The surface this nanobody covered was a stretch of β-strands and adjoining loops on a single-stranded DNA-binding protein from Bacillota, with charged side chains lying beside aromatic ones. Every structure here, and every gain, loss or tie, was estimated by computation rather than measured.

Target sequence: MINVFVVIGKVLEKPEMKETPNGTKHTTLLLNVERGFRNSEGVYEYDQIAVEVWRASAETVVDYCKVGDMMGIKGRIQSRTYQSQEGNAFINYDMIAEKVDFLSYK

Starting nanobody: QLQLVESGGGLVQAGGSMRLSCAASGSLIKYLVGWHRQAPGKQRELVAAIKLAVTMYDDSVKGRFTISRDNTKNTVYLQMNSLKVEDTAVYYCAEIELPGGDIEVYWGQGTQVTVSS

Predicted complex (target, then binder):
Amino acid sequence: MINVFVVIGKVLEKPEMKETPNGTKHTTLLLNVERGFRNSEGVYEYDQIAVEVWRASAETVVDYCKVGDMMGIKGRIQSRTYQSQEGNAFINYDMIAEKVDFLSYK
Amino acid sequence: QLQLVESGGGLVQAGGSMRLSCAASGSLIKYLVGWHRQAPGKQRELVAAIKLAVTMYDDSVKGRFTISRDNTKNTVYLQMNSLKVEDTAVYYCAEIELPGGDIEVYWGQGTQVTVSS
Repeated sequence: MINVFVVIGKVLEKPEMKETPNGTKHTTLLLNVERGFRNSEGVYEYDQIAVEVWRASAETVVDYCKVGDMMGIKGRIQSRTYQSQEGNAFINYDMIAEKVDFLSYK
Repeated sequence: QLQLVESGGGLVQAGGSMRLSCAASGSLIKYLVGWHRQAPGKQRELVAAIKLAVTMYDDSVKGRFTISRDNTKNTVYLQMNSLKVEDTAVYYCAEIELPGGDIEVYWGQGTQVTVSS
């Protein structure tokens, strides 16, 4: 079924490489994404969006990404559910990159 | 690696308040950060979590506990109000990383919270 997000935004922090216990490389890319409309004061607002990037894409992002770079990301949204011993659930939504494009470079 | 150090625990009477602090070695805003607790003889459980502007709470603490983050100090707080004896536990602050299949957590020593009746 359909599960896709597409965002374009500027990098807010230099991404750092992390590894899972099994040695899988990943990084979190923090983007500042402009809303397509102005608020009541005529000013554009922004959304801070964290995108999880894995394996080869993570290496590319960590090696080349700089603060202020314009990035295009297509990916999927994934939920994580945590349950307490009493059966209550926490739900977190992660944005998982599937395609990463550097839009500031040729 | 991001390092997290818990502090602020101690002894408090039931009905009282306490604020725990979780100081980080770097920026926390993009990560899912959780306060967990472990009572004697029980498994560690997630109590509250924060990522970006979103907060989440276990039902047992909703309305009594508040998680927050100060991005200029790289610190996550847990404000605990209306404390009950059953809130007695060691409290841990940890990043909850997105694993390649499982959730991974690096645990510190924690900070003891003891609620007396």

Numbering runs sequentially along each chain, not by an antibody scheme. Each candidate was made from, and compared with, the working design, meaning the best one so far.

The first candidate, L32M in CDR1, underperformed badly in silico. Leucine had rested against target N92, whereas the methionine variant could not be placed reliably on the target. A compact, branched side chain may have fitted better than a long, flexible one.

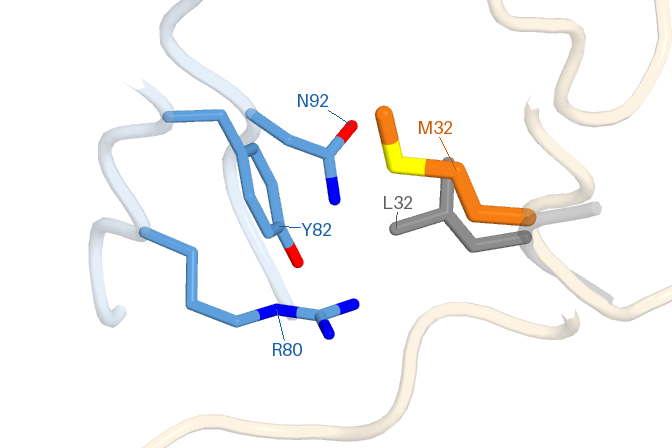
L32M near target R80, Y82 and N92, with the old side chain gray, the new one orange and target residues blue. Throughout, dashed lines are the polar contacts of just the one model drawn; only those that persist from model to model count as bonds in the text.

E95Q in CDR3 was expected to hurt. Glutamate had formed a salt bridge with target K18, and the variant had no dependable binding mode. Glutamine has a similar shape but is neutral, which pointed to the charge as the useful feature.

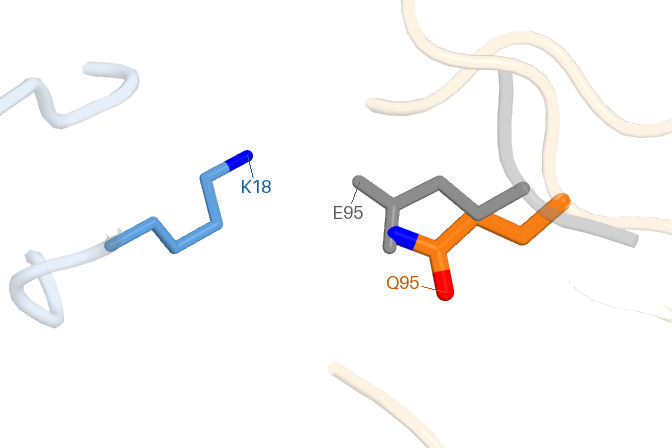
E95Q beside target K18.

Pairing Y31W in CDR1 with P99Y in CDR3 gave a candidate that underperformed heavily in silico. Y31 had leaned on target K18, while P99 only grazed target W54 and R80. Both side chains grew, but without a trustworthy model of the complex or separate tests, neither could be singled out.

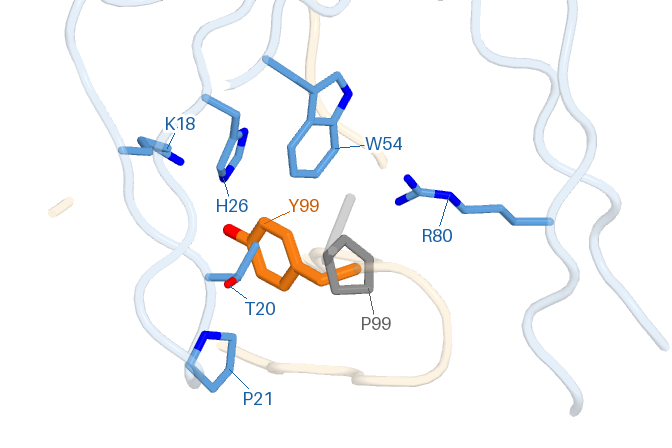
P99Y with target K18, T20, P21, H26, W54 and R80.

In CDR2, K51V was expected to hurt severely. Lysine had bridged to the target's acidic E52 and D94. Valine offers neither the charge nor the reach for that, which probably explained why the variant found no convincing placement.

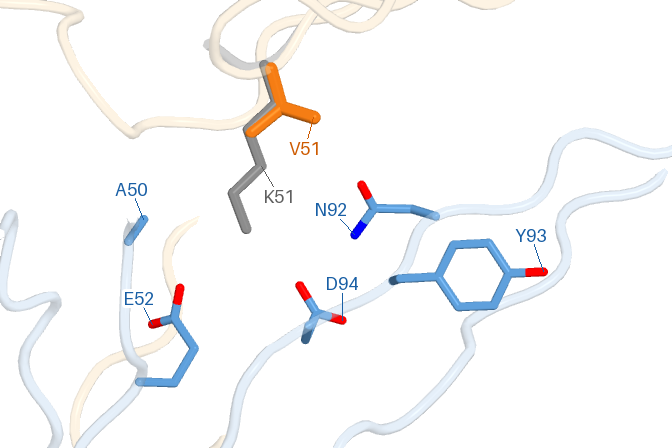
K51V overlaid on the earlier pose, near target E52, N92 and D94.

Y31R underperformed by a wide margin in silico. The tyrosine ring had lain against target K18, and arginine would bring a positive charge toward that lysine. Repulsion was a plausible cause, though the new complex was too uncertain to show it.

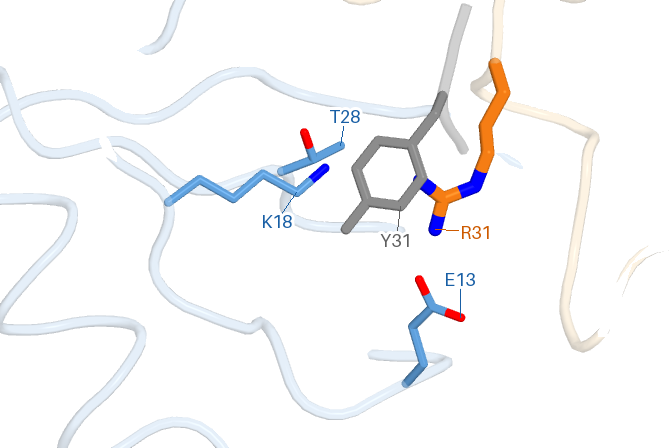
Y31R with target E13, K18 and T28.

The next candidate combined L32Q with I103P in CDR3, and the pair was expected to hurt greatly. L32 had touched target N92, I103 had no lasting partner, and no reliable arrangement emerged afterward. Either added polarity at 32 or proline's constraint on the loop could have been responsible.

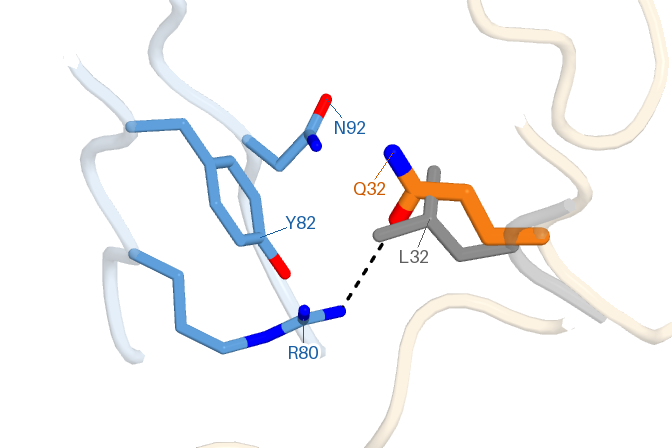
L32Q near target R80, Y82 and N92.

P99Q with G100N underperformed sharply in silico, leaving the binding geometry unresolved. P99 had only brushed the target and G100 made no consistent contact, so lost contacts explained little. Proline and glycine have unusual backbone preferences and may have been shaping CDR3.

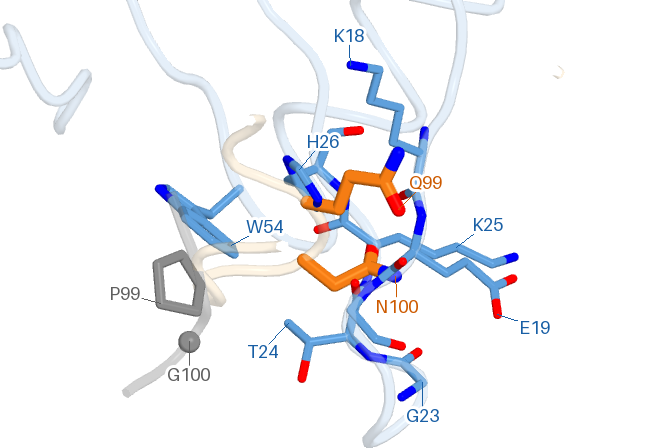
P99Q and G100N overlaid on the earlier pose, near target T20, H26 and W54.

I29M in CDR1 came out about level in silico. Isoleucine had skimmed target E13, L30 and Q48. Methionine settled against L30 and Q48, and binder M56 met target F90, but the closer packing brought no clear advantage and was not carried forward.

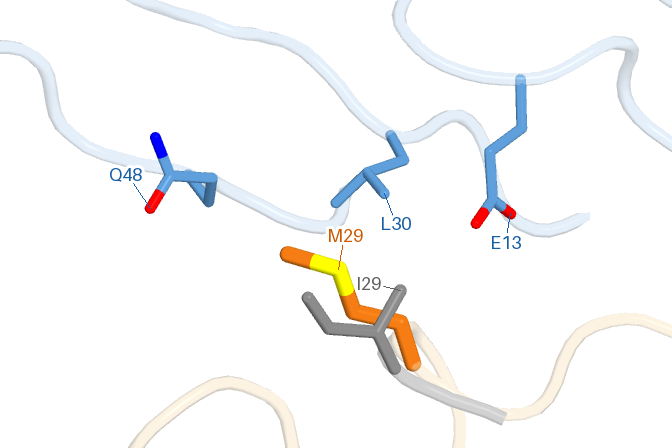
I29M beside target E13, L30 and Q48.

One position along, K30F was expected to hurt a great deal. Lysine had made a salt bridge with target E13, hydrogen-bonded to the backbone of target T28, and lain along T28 and L30. Phenylalanine cannot supply those polar interactions, a likely reason it yielded no credible complex.

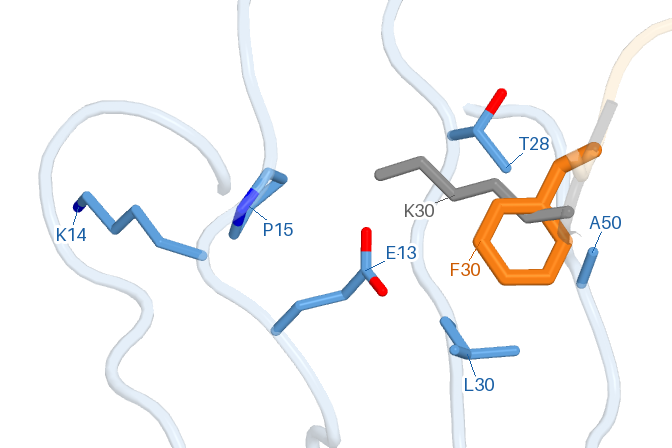
K30F near target E13, T28 and L30.

L32H underperformed drastically in silico, with leucine's contact to target N92 giving way to an uncertain placement. Since methionine and histidine had each done poorly alone, the site seemed to prefer leucine's particular combination of shape and hydrophobicity.

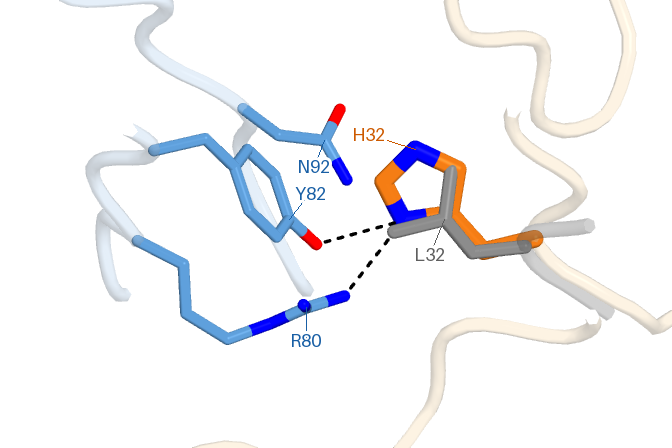
L32H with target R80, Y82 and N92.

L98I in CDR3 was expected to hurt badly. Leucine had nestled against target E52, W54 and D94, while its isomer left the complex poorly defined. Moving the branch closer to the backbone may have disturbed that fit or the loop's shape.

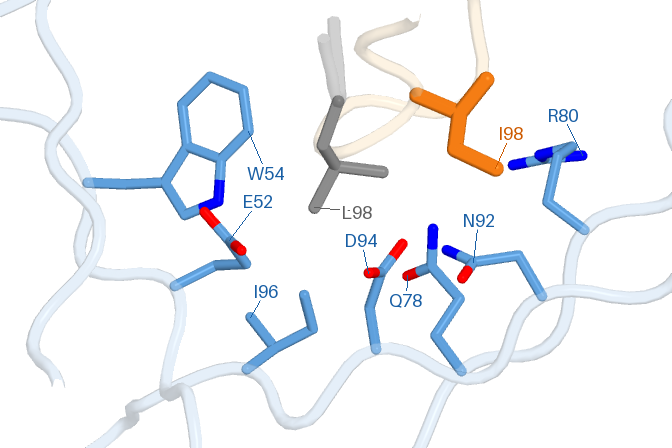
L98I near target E52, W54, R80 and D94.

G101W in CDR3 outperformed the working design, until then the starting sequence, in silico and replaced it. Glycine had no stable contact, and tryptophan only brushed target R80, but the nanobody shifted on the surface. Binder L32 moved from target N92 to F90, and framework H36 gained a hydrogen bond and packing with target Y82. Meanwhile, binder L46 left target F90, and binder D58 lost its hydrogen bond to target S84. The benefit may have come more from this reseating than from the indole's own contact.

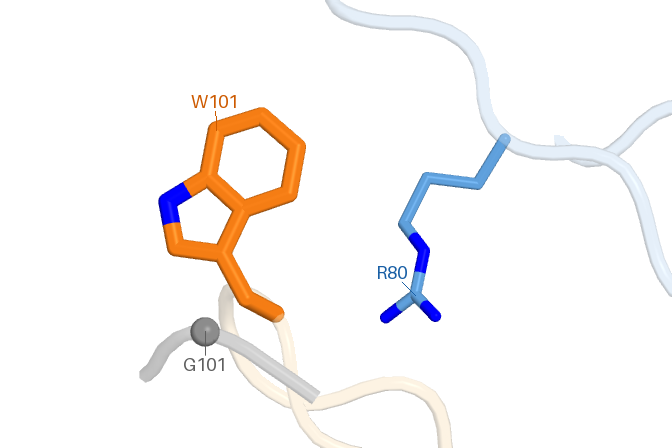
G101W beside target R80.

L52Y in CDR2 was expected to make little difference and was not kept. Leucine had lightly touched target L30, Q48 and A50, and tyrosine only grazed the latter two. Changes elsewhere may have cancelled out: binder D58 regained its hydrogen bond to target S84, for example, while binder S27 lost one to target E13.

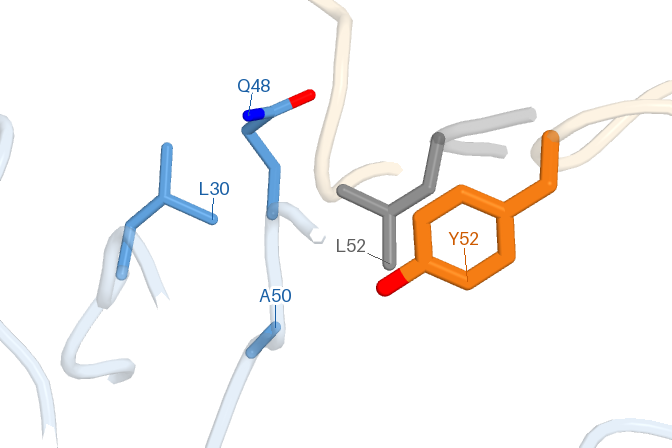
L52Y near target L30, Q48 and A50.

The I103Y candidate roughly tied in silico, so the working design stood. Isoleucine had just reached target R80, whereas tyrosine lay against target T81 and Y82 and hydrogen-bonded to their backbone. That gain was perhaps offset along CDR3, where P99 came away from target H26 and W54, and D102 from target P21.

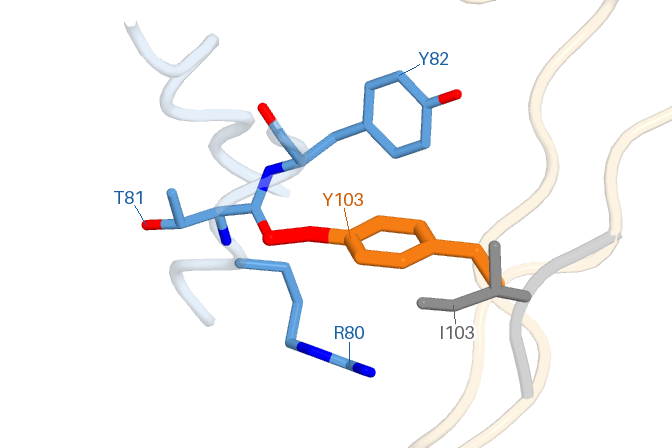
I103Y with target R80, T81 and Y82.

Together, L98K and P99R were expected to hurt severely. In the shifted pose, L98 had sat against target R80, Y82 and N92, and P99 against target T20, H26 and W54. The variant could not be positioned with confidence. Two positive charges probably suited this partly aromatic patch around an arginine poorly, though neither mutation was tested alone.

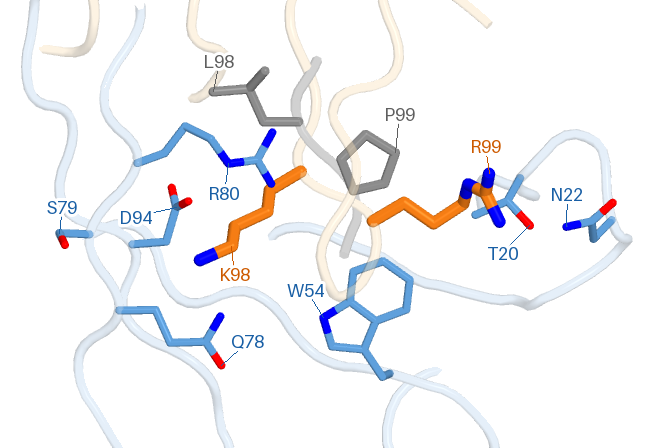
L98K and P99R near target T20, W54, R80 and D94.

Y57I in CDR2, combined with W101Y, outperformed in silico, and both mutations entered the working design. Y57 had skimmed target N88, and isoleucine found no regular partner. At 101, a glancing contact with target R80 became a hydrogen bond from the binder's backbone. The smaller ring may have let the loop settle closer, but the credit could not be divided between the two mutations.

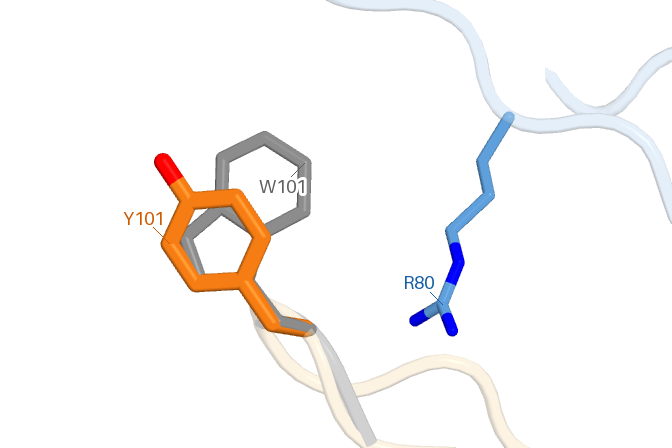
W101Y beside target R80.

E104Y in CDR3 was expected to help and was carried forward. Glutamate had rested on target P21, while tyrosine covered both T20 and P21, plausibly because aromatic rings pack well against proline. Elsewhere, binder K30 gained a salt bridge and Y31 a hydrogen bond with target E16, and binder V105 met target Y82. Some packing was lost, including that of binder L32 with target Y82 and binder L52 with target Q48.

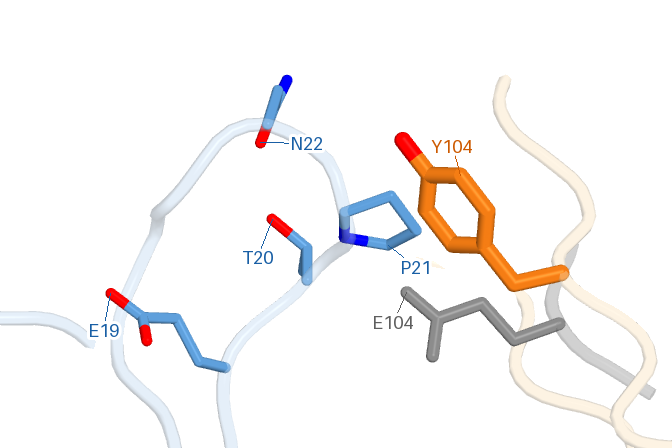
E104Y with target E19, T20, P21 and N22.

L98W underperformed in silico. Tryptophan touched the same target R80, Y82 and N92 as leucine, but the binder's backbone hydrogen bonds to R80 from positions 98 and 102 disappeared. The larger side chain probably nudged the loop out of register, even though binder P99 picked up contacts with target T20 and H26.

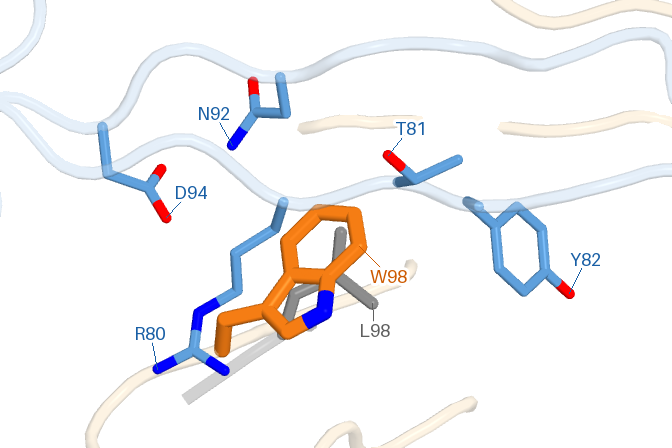
L98W near target R80, Y82 and N92.

A candidate carrying I96L and Y104V, both in CDR3, was expected to hurt greatly. I96 had pressed against target Y82, and Y104 against target T20 and P21, but the variant had no well-defined pose. The altered branching at 96, the missing ring at 104, or both could have been the cause.

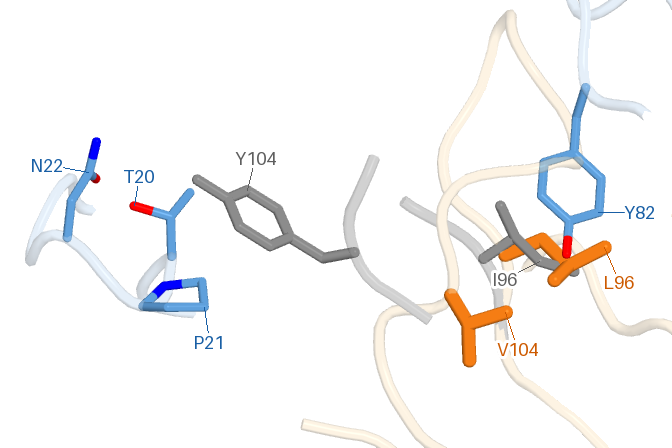
I96L and Y104V overlaid on the earlier pose, near target T20, P21, N22 and Y82.

The best design overall was the candidate that added E104Y, which differed from the start by Y57I, G101Y and E104Y. It far outperformed the starting nanobody in silico, and its interface was predicted with confidence.

Final nanobody: QLQLVESGGGLVQAGGSMRLSCAASGSLIKYLVGWHRQAPGKQRELVAAIKLAVTMIDDSVKGRFTISRDNTKNTVYLQMNSLKVEDTAVYYCAEIELPGYDIYVYWGQGTQVTVSS

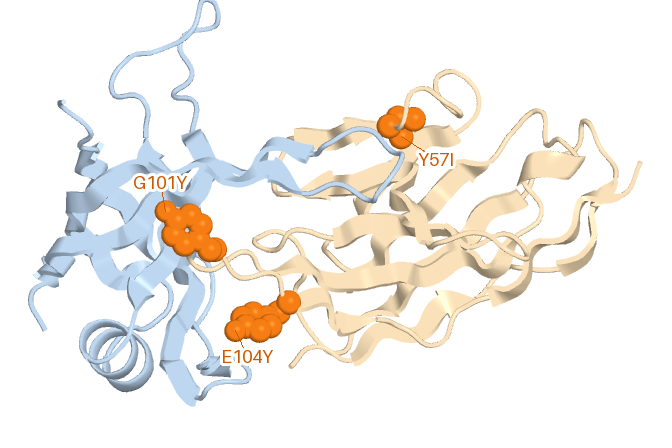
The whole final complex, with the target pale blue, the nanobody pale orange, and the side chains changed from the start as orange spheres.

Taken together, the predictions favored a binder that matched this target's exposed charges: lysine at 30 for target E13 and E16, lysine at 51 for target D94, and glutamate at 95 for target K18, with tyrosine at 31 alongside. Around target Y82, F90 and N92 they favored closely fitting hydrophobic side chains, particularly leucines at 32 and 98, where even conservative replacements were expected to hurt. In the final model, binder H36, L46 and I96 also gathered around target Y82.

For CDR3, the predictions favored a loop that offered backbone hydrogen bonds to target R80, kept P99 and G100, and carried aromatic residues at 101 and 104, the latter lying over target T20 and P21. They argued against removing the paired charges, putting arginine at 31, enlarging residue 98, or making 98 and 99 both basic. Larger or longer side chains at 29, 52 and 103 were tolerated but brought no predicted gain.